The target was a Roadblock/LAMTOR2 domain-containing protein: MSEEITGILNSLKSIKGVHGAVLIEKFGLIKGSALPGWVDQEAVAAMVTLILKASQRASKELEQGQFFSAIIESEKGKILFSEIKGSILCIITTKETKLGIINLKLDAASSALEDVI

The starting antibody Fv, with each chain numbered sequentially, was: VH: QVQLQQWGAGLLKPSETLSLTCAVYGGSFRSINWSWIRQPPGKGLEWIGEILADLYTDYNPSLKSRVTMSVDTSKNQFSLKVSSVTAADTAVYFCARISNEGRRFDVWGKGTTVTVSS VL: QSVLTQPPSASGTPGQRVSISCSGSSSNFADMTVWWYQQLPGTAPKLLIFLNNKRPSGVPDRFSGSKSGTSASLAISGLRSEDEADYYCAAAEDVLDPWVFGTGTKVTVL

The predicted pose of the binder on its target:
């Protein structure tokens, strides 16, 4: 189970421009991680769960329906969030990474993760 | 090993404001949810609220109108204020850490006894 | 926000199994997740069980948790005199939702 999750996350990390990936379930439990060693994983879990809940609330309050995904773009990179069966997949990339390429791989990874979570 | 040290005035008159402070030693401060929980004499635990640095606060709905939590990140401290106290606010007050993985109250202060005269 | 209901007391002799229930009056209890805490006299609570049935490192495996749609349970097998304490459940529906604690159960070892 967790070996399959880690394998899927490592396949995302192998994409050019992807620094890492993590799958976090409700209440901040990390299901799998392929994050760089300098990353504080507990801090990431706290921030990702906060962003998930805020995004879900925004979608509801603005009558946009169920939250699907979010992107944070910053000076040095992007952070992508995708909800999968109540868990959140978080991917960290360079700013040069093209969203079209990442979205194709993200769709494949999301489908694979749905089969194992 | 994370340790919590808490302090504040223990004897209040009705209508005064309860003020407690908790200092955090030996761990991360900004990335952690910090909480206050109270326990009236001979009764159970009541969650008061939690705070994550300058990002958000959340309070028990039954207390929300009277409660304020704040942080001082330069000192690694977080604080509780409860306004307009009554005898019903008499309790032992605990500060606690909520872990990021599994949202566990896994480190607790020793408690501060607060008595509101009747 | 309701409080979670627990029996006020439970007892057993050394070696026996004691179970403590936790239930909510709110319709959303089935969607809530449960934690269990032990409080020895004069001390702060200590975590025993999180996420319904997970045991943190250092907690003996004679403590176990379970949850169904309408209630949760803490079981203490092989009861010992040091298990004499108050036990509280806590629950929340989601990461930003308010915490609710149970009324507490005093376990007495006869």
């Amino acid at each position: 189970m967790s070996e399959e999750i880690t394998g899927i996350l490592n396949s995302l990390k192998s994409i050019k421009g992807v620094h890492g990936a993590v799958l976090i379930e409700k209440f901040g439990l990390i299901k799998g991680s392929a994050l760089p060693g300098w990353v504080d994983q507990e801090a990431v879990a706290a921030m990702v769960t906060l962003i998930l809940k805020a995004s879900q609330r925004a979608s509801k309050e603005l009558e946009q329906g169920q939250f699907f995904s979010a992107i944070i773009e910053s000076e040095k990179g992007k952070i992508l969030f995708s909800e999968i069966k109540g868990s959140i997949l978080c991917i960290i990339t360079t700013k040069e990474t093209k969203l079209g390429i990442i979205n194709l791989k993200l769709d494949a990874a999301s489908s694979a993760l749905e089969d194992v979570i | 090993q994370v340790q919590l040290q808490q302090w504040g005035a223990g004897l209040l008159k009705p209508s005064e404001t309860l003020s407690l402070t908790c200092a955090v030693y030996g761990g991360s401060f900004r990335s952690i949810n910090w909480s206050w929980i109270r326990q009236p004499p001979g009764k159970g635990l009541e969650w008061i609220g939690e705070i994550l640095a300058d990002l958000y606060t959340d309070y028990n709905p039954s207390l929300k109108s009277r409660v304020t939590m704040s942080v001082d990140t330069s000192k690694n401290q977080f604080s509780l204020k409860v306004s307009s106290v009554t005898a019903a606010d008499t309790a032992v007050y605990f500060c606690a850490r909520i872990s990021n993985e599994g949202r566990r109250f896994d480190v607790w202060g020793k408690g501060t006894t607060v008595t509101v005269s009747s | 926000q309701s409080v979670l209901t627990q029996p006020p007391s439970a007892s057993g002799t050394p070696g026996q199994r004691v179970s403590i229930s936790c239930s909510g009056s709110s319709s959303n209890f089935a969607d809530m997740t449960v934690w269990w805490y032990q409080q020895l006299p004069g001390t702060a609570p200590k975590l025993l069980i999180f996420l319904n049935n997970k045991r943190p490192s250092g907690v003996p495996d004679r403590f176990s948790g379970s949850k169904s749609g309408t209630s949760a349970s803490l079981a203490i097998s092989g009861l010992r005199s040091e298990d004499e304490a108050d036990y509280y459940c806590a629950a929340a529906e989601d990461v930003l939702d308010p915490w609710v604690f149970g009324t507490g159960t005093k376990v007495t070892v006869l």

Every structure and change in binding described here was computed, not measured.

The predicted effect of light T33V on binding was negative. In the starting design, this CDR-L1 threonine rested against target F27. Valine is nearly the same size but has a methyl in place of the hydroxyl, so the polar group may have mattered. The variant could not be placed on the target with confidence, which left that idea untested. The starting design remained the running best.

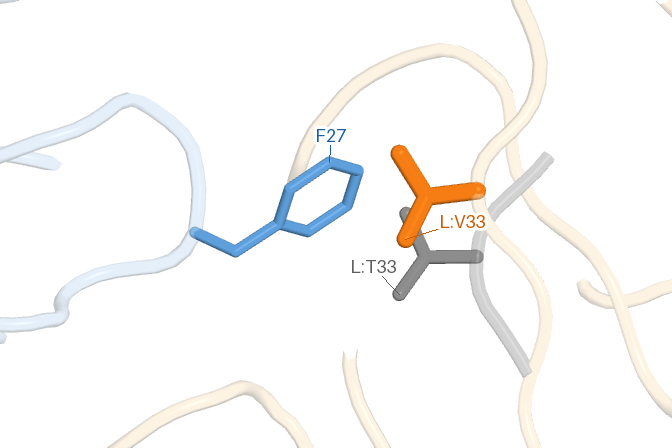
Light T33V beside target F27, with the old side chain in gray, the new one in orange and the target in blue. In every panel, a dashed line is a polar contact in that particular model; only those that persist from model to model count as bonds in the text.

Light K54A probably left the binder holding the target just as tightly, according to the prediction. The CDR-L2 lysine had lain against target L29, whereas the short alanine made no lasting contact. Elsewhere, heavy R103 gained a backbone hydrogen bond with target F27, and light V95 reached target L52. Either the lysine contributed little or these gains made up for it. The substitution was not kept.

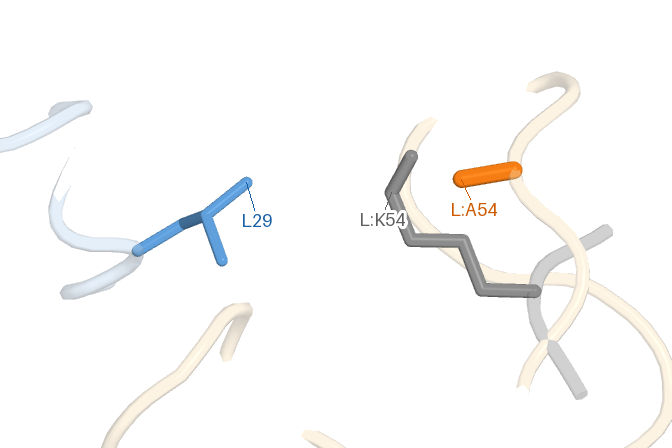
Light K54A beside target L29.

In predicted binding, the heavy N100D/light D97G variant underperformed the running best by a wide margin. Heavy N100, in CDR-H3, had hydrogen-bonded to the backbone of target E42, while light D97, in CDR-L3, had formed a salt bridge with target K53. Aspartate lacks asparagine's hydrogen bond donor and would put a negative charge near that target glutamate, and glycine cannot form a salt bridge. Either could have hurt, but no reliable complex emerged and their effects could not be separated.

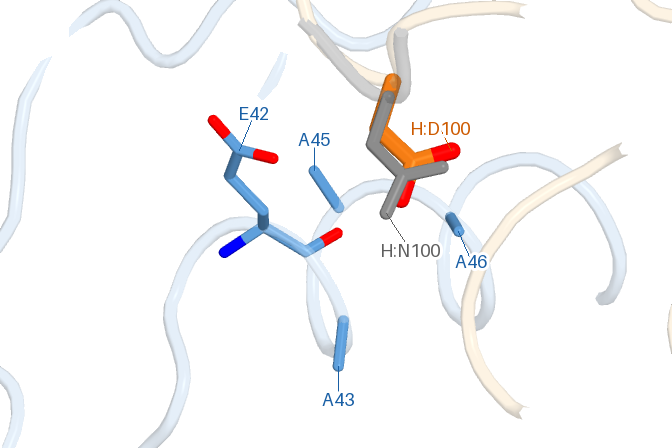
Heavy N100D laid onto the earlier design's pose, with target E42, A43, A45 and A46.

Heavy Y56W/light L96S was flagged for a predicted affinity gain. In CDR-H2, the tyrosine had leaned on target L50 alone, while the larger tryptophan spread along the target helix over L50, K53, A54 and R57. In CDR-L3, the serine gave up leucine's contacts with target L50 and K53 and hydrogen-bonded to target Q56.

Target K53 also changed salt bridge partners, leaving light D97 for heavy E50 and D58. A broad ring over the helix and acids around the lysine's tip offered a plausible explanation, though neither substitution was tested alone. Both were carried forward in the new running best.

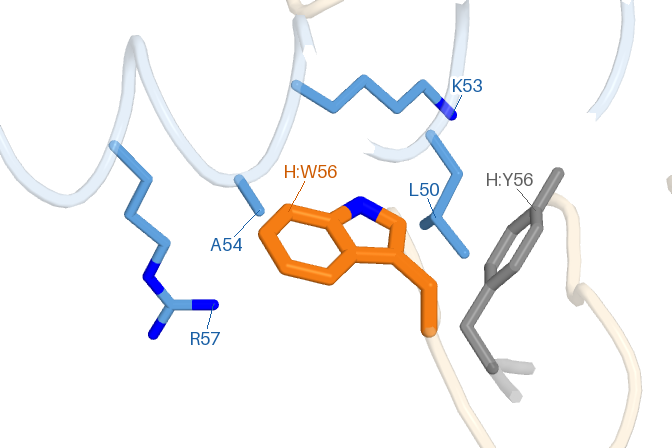
Heavy Y56W with target L50, K53, A54 and R57.

All told, the heavy L52I/R103W variant was predicted to bind the target more weakly. Heavy position 52, in CDR-H2, shifted its contact from target L50 to K53, and heavy W56 lost target L50 too. In CDR-H3, tryptophan touched target F27, T49 and K53 but lacked the arginine's backbone hydrogen bond with F27. Removing a positive charge near target K53 might have been expected to help, but the lost contacts may have outweighed any relief. Neither substitution was kept.

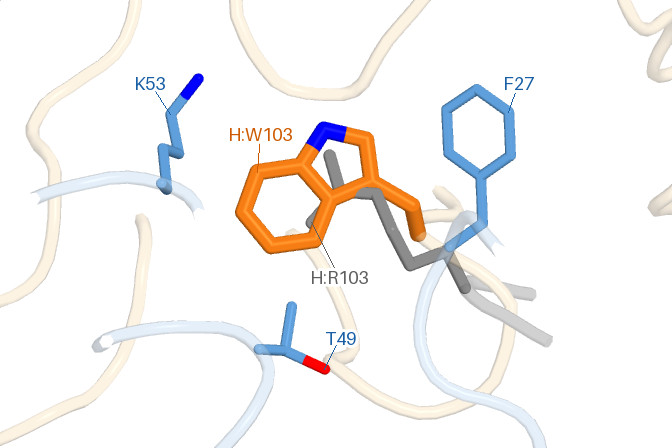
Heavy R103W with target F27, T49 and K53.

Heavy N33F versus the running best, in predicted binding: advantage to the variant. The CDR-H1 asparagine had only grazed target K53, whereas phenylalanine settled against target T49 and K53. Threonine's methyl group and lysine's long carbon stem both offer nonpolar surface, which probably suited the ring. Light V95 and S96 also gained backbone hydrogen bonds to target K53 and Q56, respectively. Heavy N33F joined the running best.

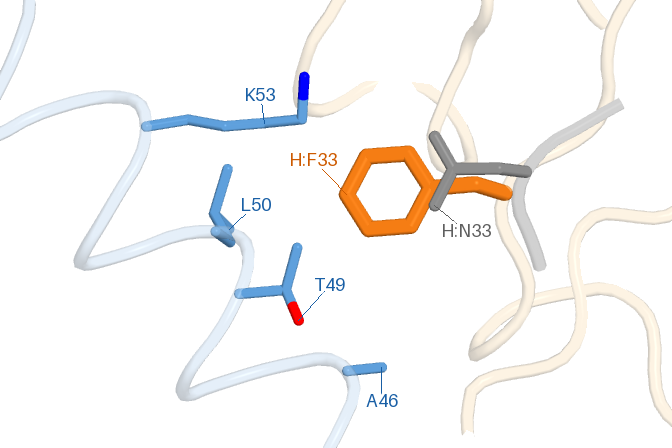
Heavy N33F with target A46, T49, L50 and K53.

The computed effect of heavy D58Y/light D94N on binding was strongly negative. Heavy D58, in CDR-H2, had formed salt bridges with target K53 and R57, which the uncharged tyrosine merely brushed. In CDR-L3, light N94 still touched target Q56 but without the aspartate's hydrogen bond, and heavy W56 lost contact with target R57. Stripping acids from beside a positively charged stretch of helix was the likely problem, although each substitution's share was unknown. The pair was dropped.

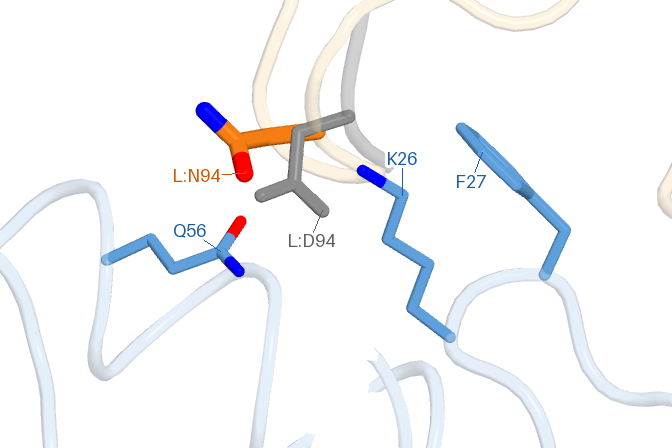
Light D94N with target K26, F27 and Q56.

Heavy G102M probably left the binder holding the target far less tightly, as modelled. This CDR-H3 position kept its backbone hydrogen bond with target F27, and the new side chain reached target L29. However, light L51 and K54 both lost their contacts with that leucine, and light S96 lost its backbone hydrogen bond to target Q56. Methionine seemed to gain its contact by crowding out the light chain, so glycine's value may have been the room it left. The glycine stayed.

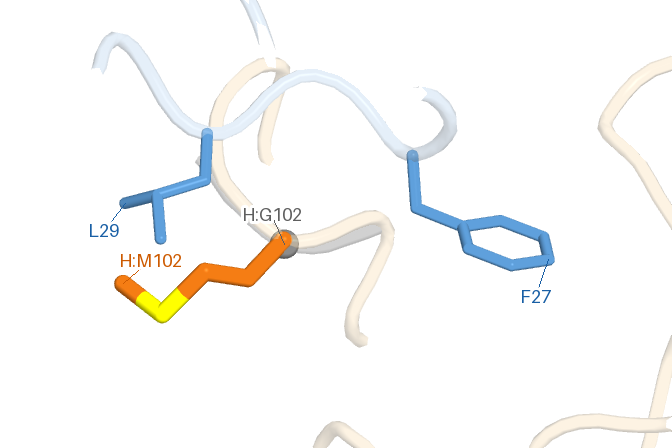
Heavy G102M with target F27 and L29.

The heavy F33N/E101Y variant's predicted binding fell far short of the running best. Restoring asparagine in CDR-H1 traded the ring's packing on target T49 and K53 for a glancing touch. In CDR-H3, tyrosine removed a negative charge near target E42 and lay against target G28 and A45. Meanwhile, heavy N100 lost its hydrogen bond to target E42, heavy D58 its salt bridge with target K53, and heavy W56 its contact with target L50. Undoing the earlier gain likely explained part of the drop, but the tyrosine was never tested alone. Both substitutions were set aside.

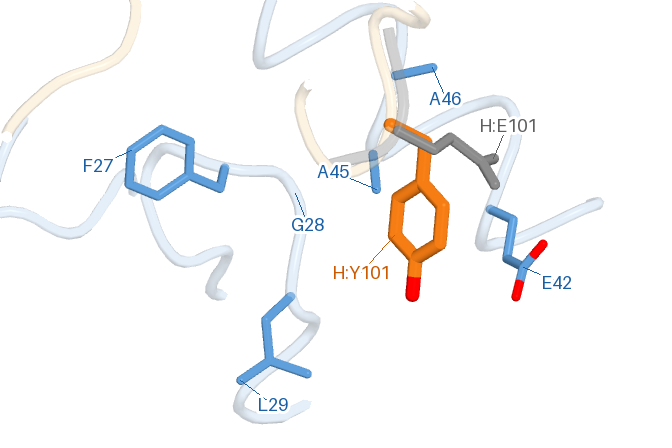
Heavy E101Y, with the old binder laid onto the new pose, near target F27, G28, L29, E42, A45 and A46.

Heavy F33V was flagged for a large predicted affinity loss. Where phenylalanine had covered target T49 and K53, valine found no stable contact. The backbone hydrogen bonds from light V95 and S96 to target K53 and Q56, which had arrived with the ring, disappeared as well. Being hydrophobic was apparently not enough here, as the side chain also had to reach the helix. Phenylalanine was retained.

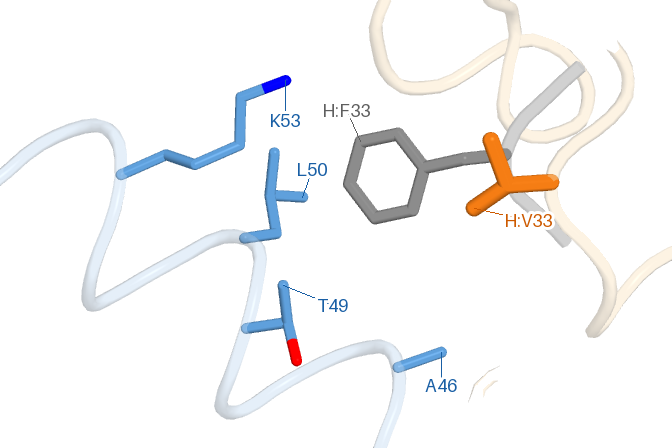
Heavy F33V with target A46, T49, L50 and K53.

All told, the heavy R104S variant was predicted to bind the target more strongly. Neither arginine nor serine at this CDR-H3 position made a persistent contact with the target, so direct interactions did not explain the result. Nearby, heavy E101 gained contacts with target G28 and I30, including a hydrogen bond to the I30 backbone, while light S96 lost its backbone hydrogen bond to target Q56. The smaller, uncharged residue may have let CDR-H3 sit better against the target's loop. The variant became the running best.

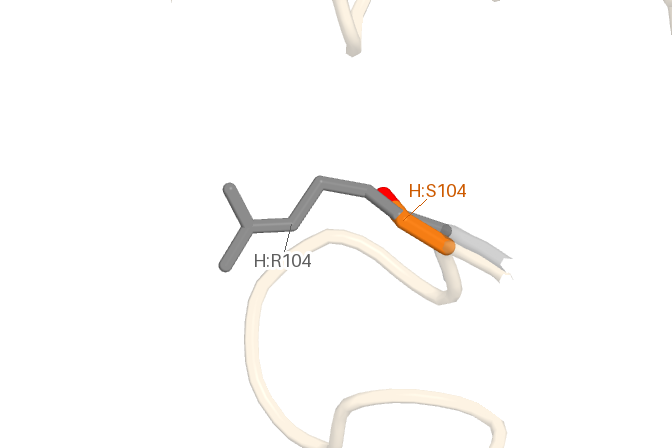
Heavy R104S, with no target residue close enough to be drawn.

Light V95I versus the running best, in modelled binding: advantage to the running best. Isoleucine preserved this CDR-L3 valine's contacts with target F27, T49, L52 and K53, along with the backbone hydrogen bond to K53. Heavy F33 and L55 even picked up target L50. The contacts did not account for the loss, though an extra carbon may have been awkward in an already snug site.

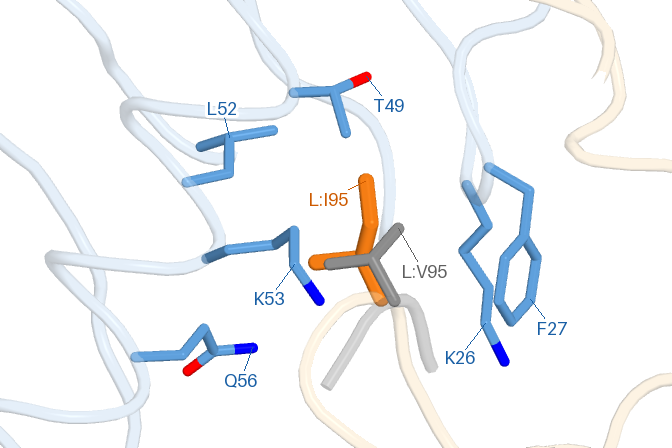
Light V95I with target K26, F27, T49, L52, K53 and Q56.

The predicted effect of heavy N100Y on binding was negative. The CDR-H3 asparagine had touched target A46 and hydrogen-bonded to the backbone of target E42. Tyrosine rested on target E42 and A45 without making that bond. A bulky ring seemed a poor trade for a small, well-placed amide, and the asparagine was kept.

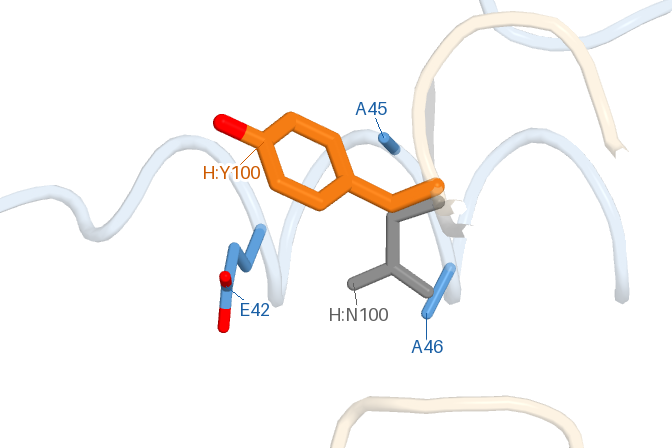
Heavy N100Y with target E42, A45 and A46.

Going by the prediction, heavy F33H probably left the binder attached less tightly. Histidine kept the contact with target T49 but hydrogen-bonded to target K53 instead of packing along it, and light V95 lost its backbone hydrogen bond to that lysine. Together with the asparagine and valine results, this suggested that the site preferred a side chain both large and nonpolar. Phenylalanine again stayed.

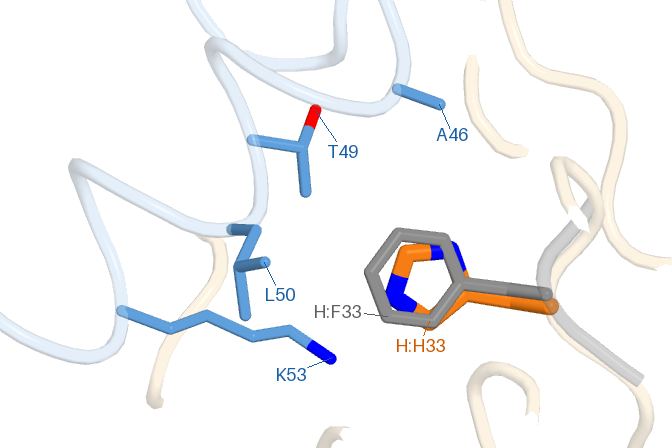
Heavy F33H with target A46, T49, L50 and K53.

The heavy L55I variant's computed binding paralleled that of the running best. This CDR-H2 leucine had only skimmed target L50, and isoleucine made fuller contact. Exchanging similar hydrophobic residues at what seemed to be the interface's edge brought no clear benefit, and the substitution was not adopted.

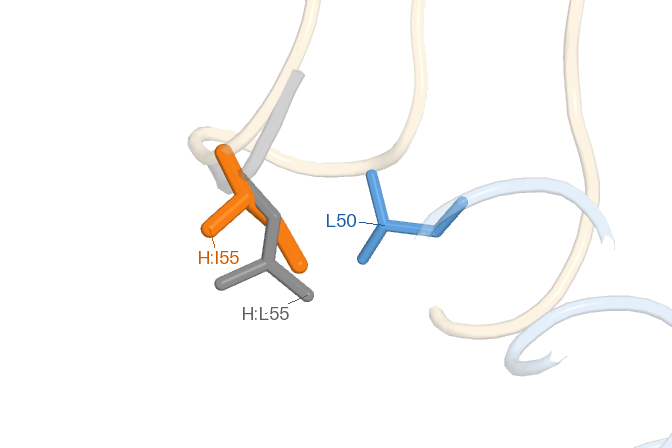
Heavy L55I beside target L50.

Heavy I32N was flagged as a possible no-op for predicted affinity. The CDR-H1 isoleucine had made only marginal contact with target E42, and asparagine made none that lasted, while heavy F33 and L55 gained contact with target L50. The position probably contributed too little for its polarity to matter. The running best was unchanged.

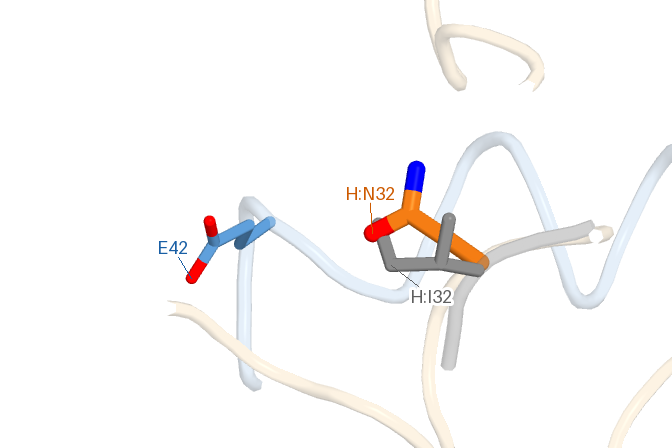
Heavy I32N beside target E42.

All told, the heavy D58K/G102P variant was predicted to bind the target far more weakly. Lysine put a positive charge where the CDR-H2 aspartate had paired with target K53 and R57, inviting repulsion. In CDR-H3, the glycine had shared a backbone hydrogen bond with target F27, and proline both restricts the backbone and lacks its amide hydrogen. Either could have been disruptive, but no trustworthy pose was obtained and neither was tested alone. The pair was discarded.

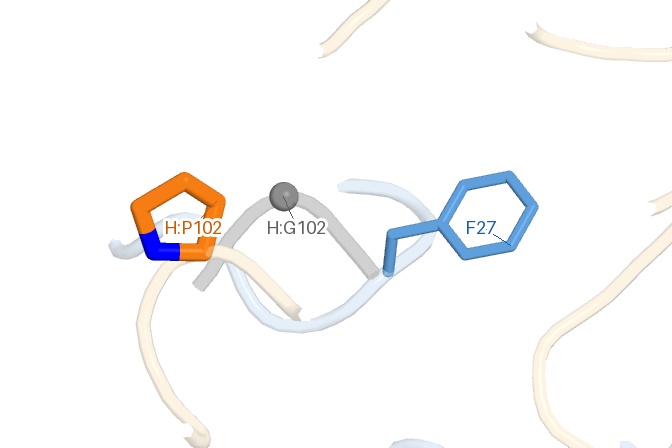
Heavy G102P beside target F27.

The best design overall, predicted to bind far better than the start and with a confidently modelled interface, carried heavy N33F/Y56W/R104S and light L96S: VH: QVQLQQWGAGLLKPSETLSLTCAVYGGSFRSIFWSWIRQPPGKGLEWIGEILADLWTDYNPSLKSRVTMSVDTSKNQFSLKVSSVTAADTAVYFCARISNEGRSFDVWGKGTTVTVSS VL: QSVLTQPPSASGTPGQRVSISCSGSSSNFADMTVWWYQQLPGTAPKLLIFLNNKRPSGVPDRFSGSKSGTSASLAISGLRSEDEADYYCAAAEDVSDPWVFGTGTKVTVL

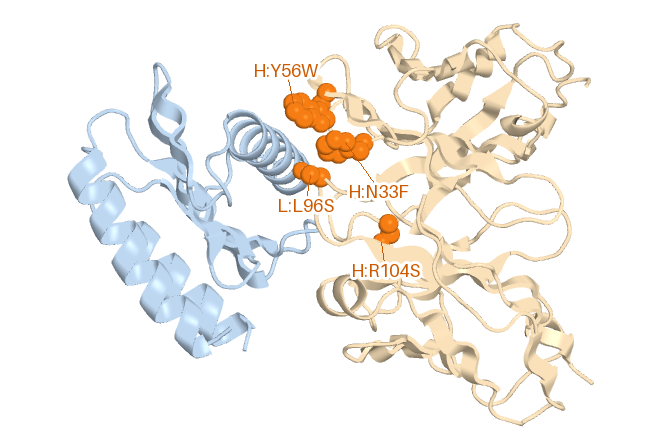
The whole final complex, with the target in pale blue, the binder in pale orange and the side chains that differ from the start as orange spheres.

Along the target helix from T49 to R57, the predictions favored large aromatic side chains flanked by acids. Phenylalanine was the best residue tried at heavy 33, and tryptophan at heavy 56 was favored together with a serine at light 96 that reached target Q56. Heavy E50 and D58 supplied negative charge for target K53, with D58 also serving target R57. Valine at light 95 spanned the gap between this helix and target F27.

At the target loop from K26 to I30, the predictions favored close backbone contact, with glycine at heavy 102, serine over arginine at heavy 104, and light T33, W35 and L51 gathered around target F27. Near target E42, they preferred a hydrogen-bonding asparagine at heavy 100. Heavy 32, heavy 55 and light 54 tolerated the substitutions tried. The changes to avoid were a smaller or more polar residue at heavy 33, valine at light 33, added bulk at heavy 100, heavy 102 or light 95, and probably, though it was only tested alongside other substitutions, loss of the acid at heavy 58.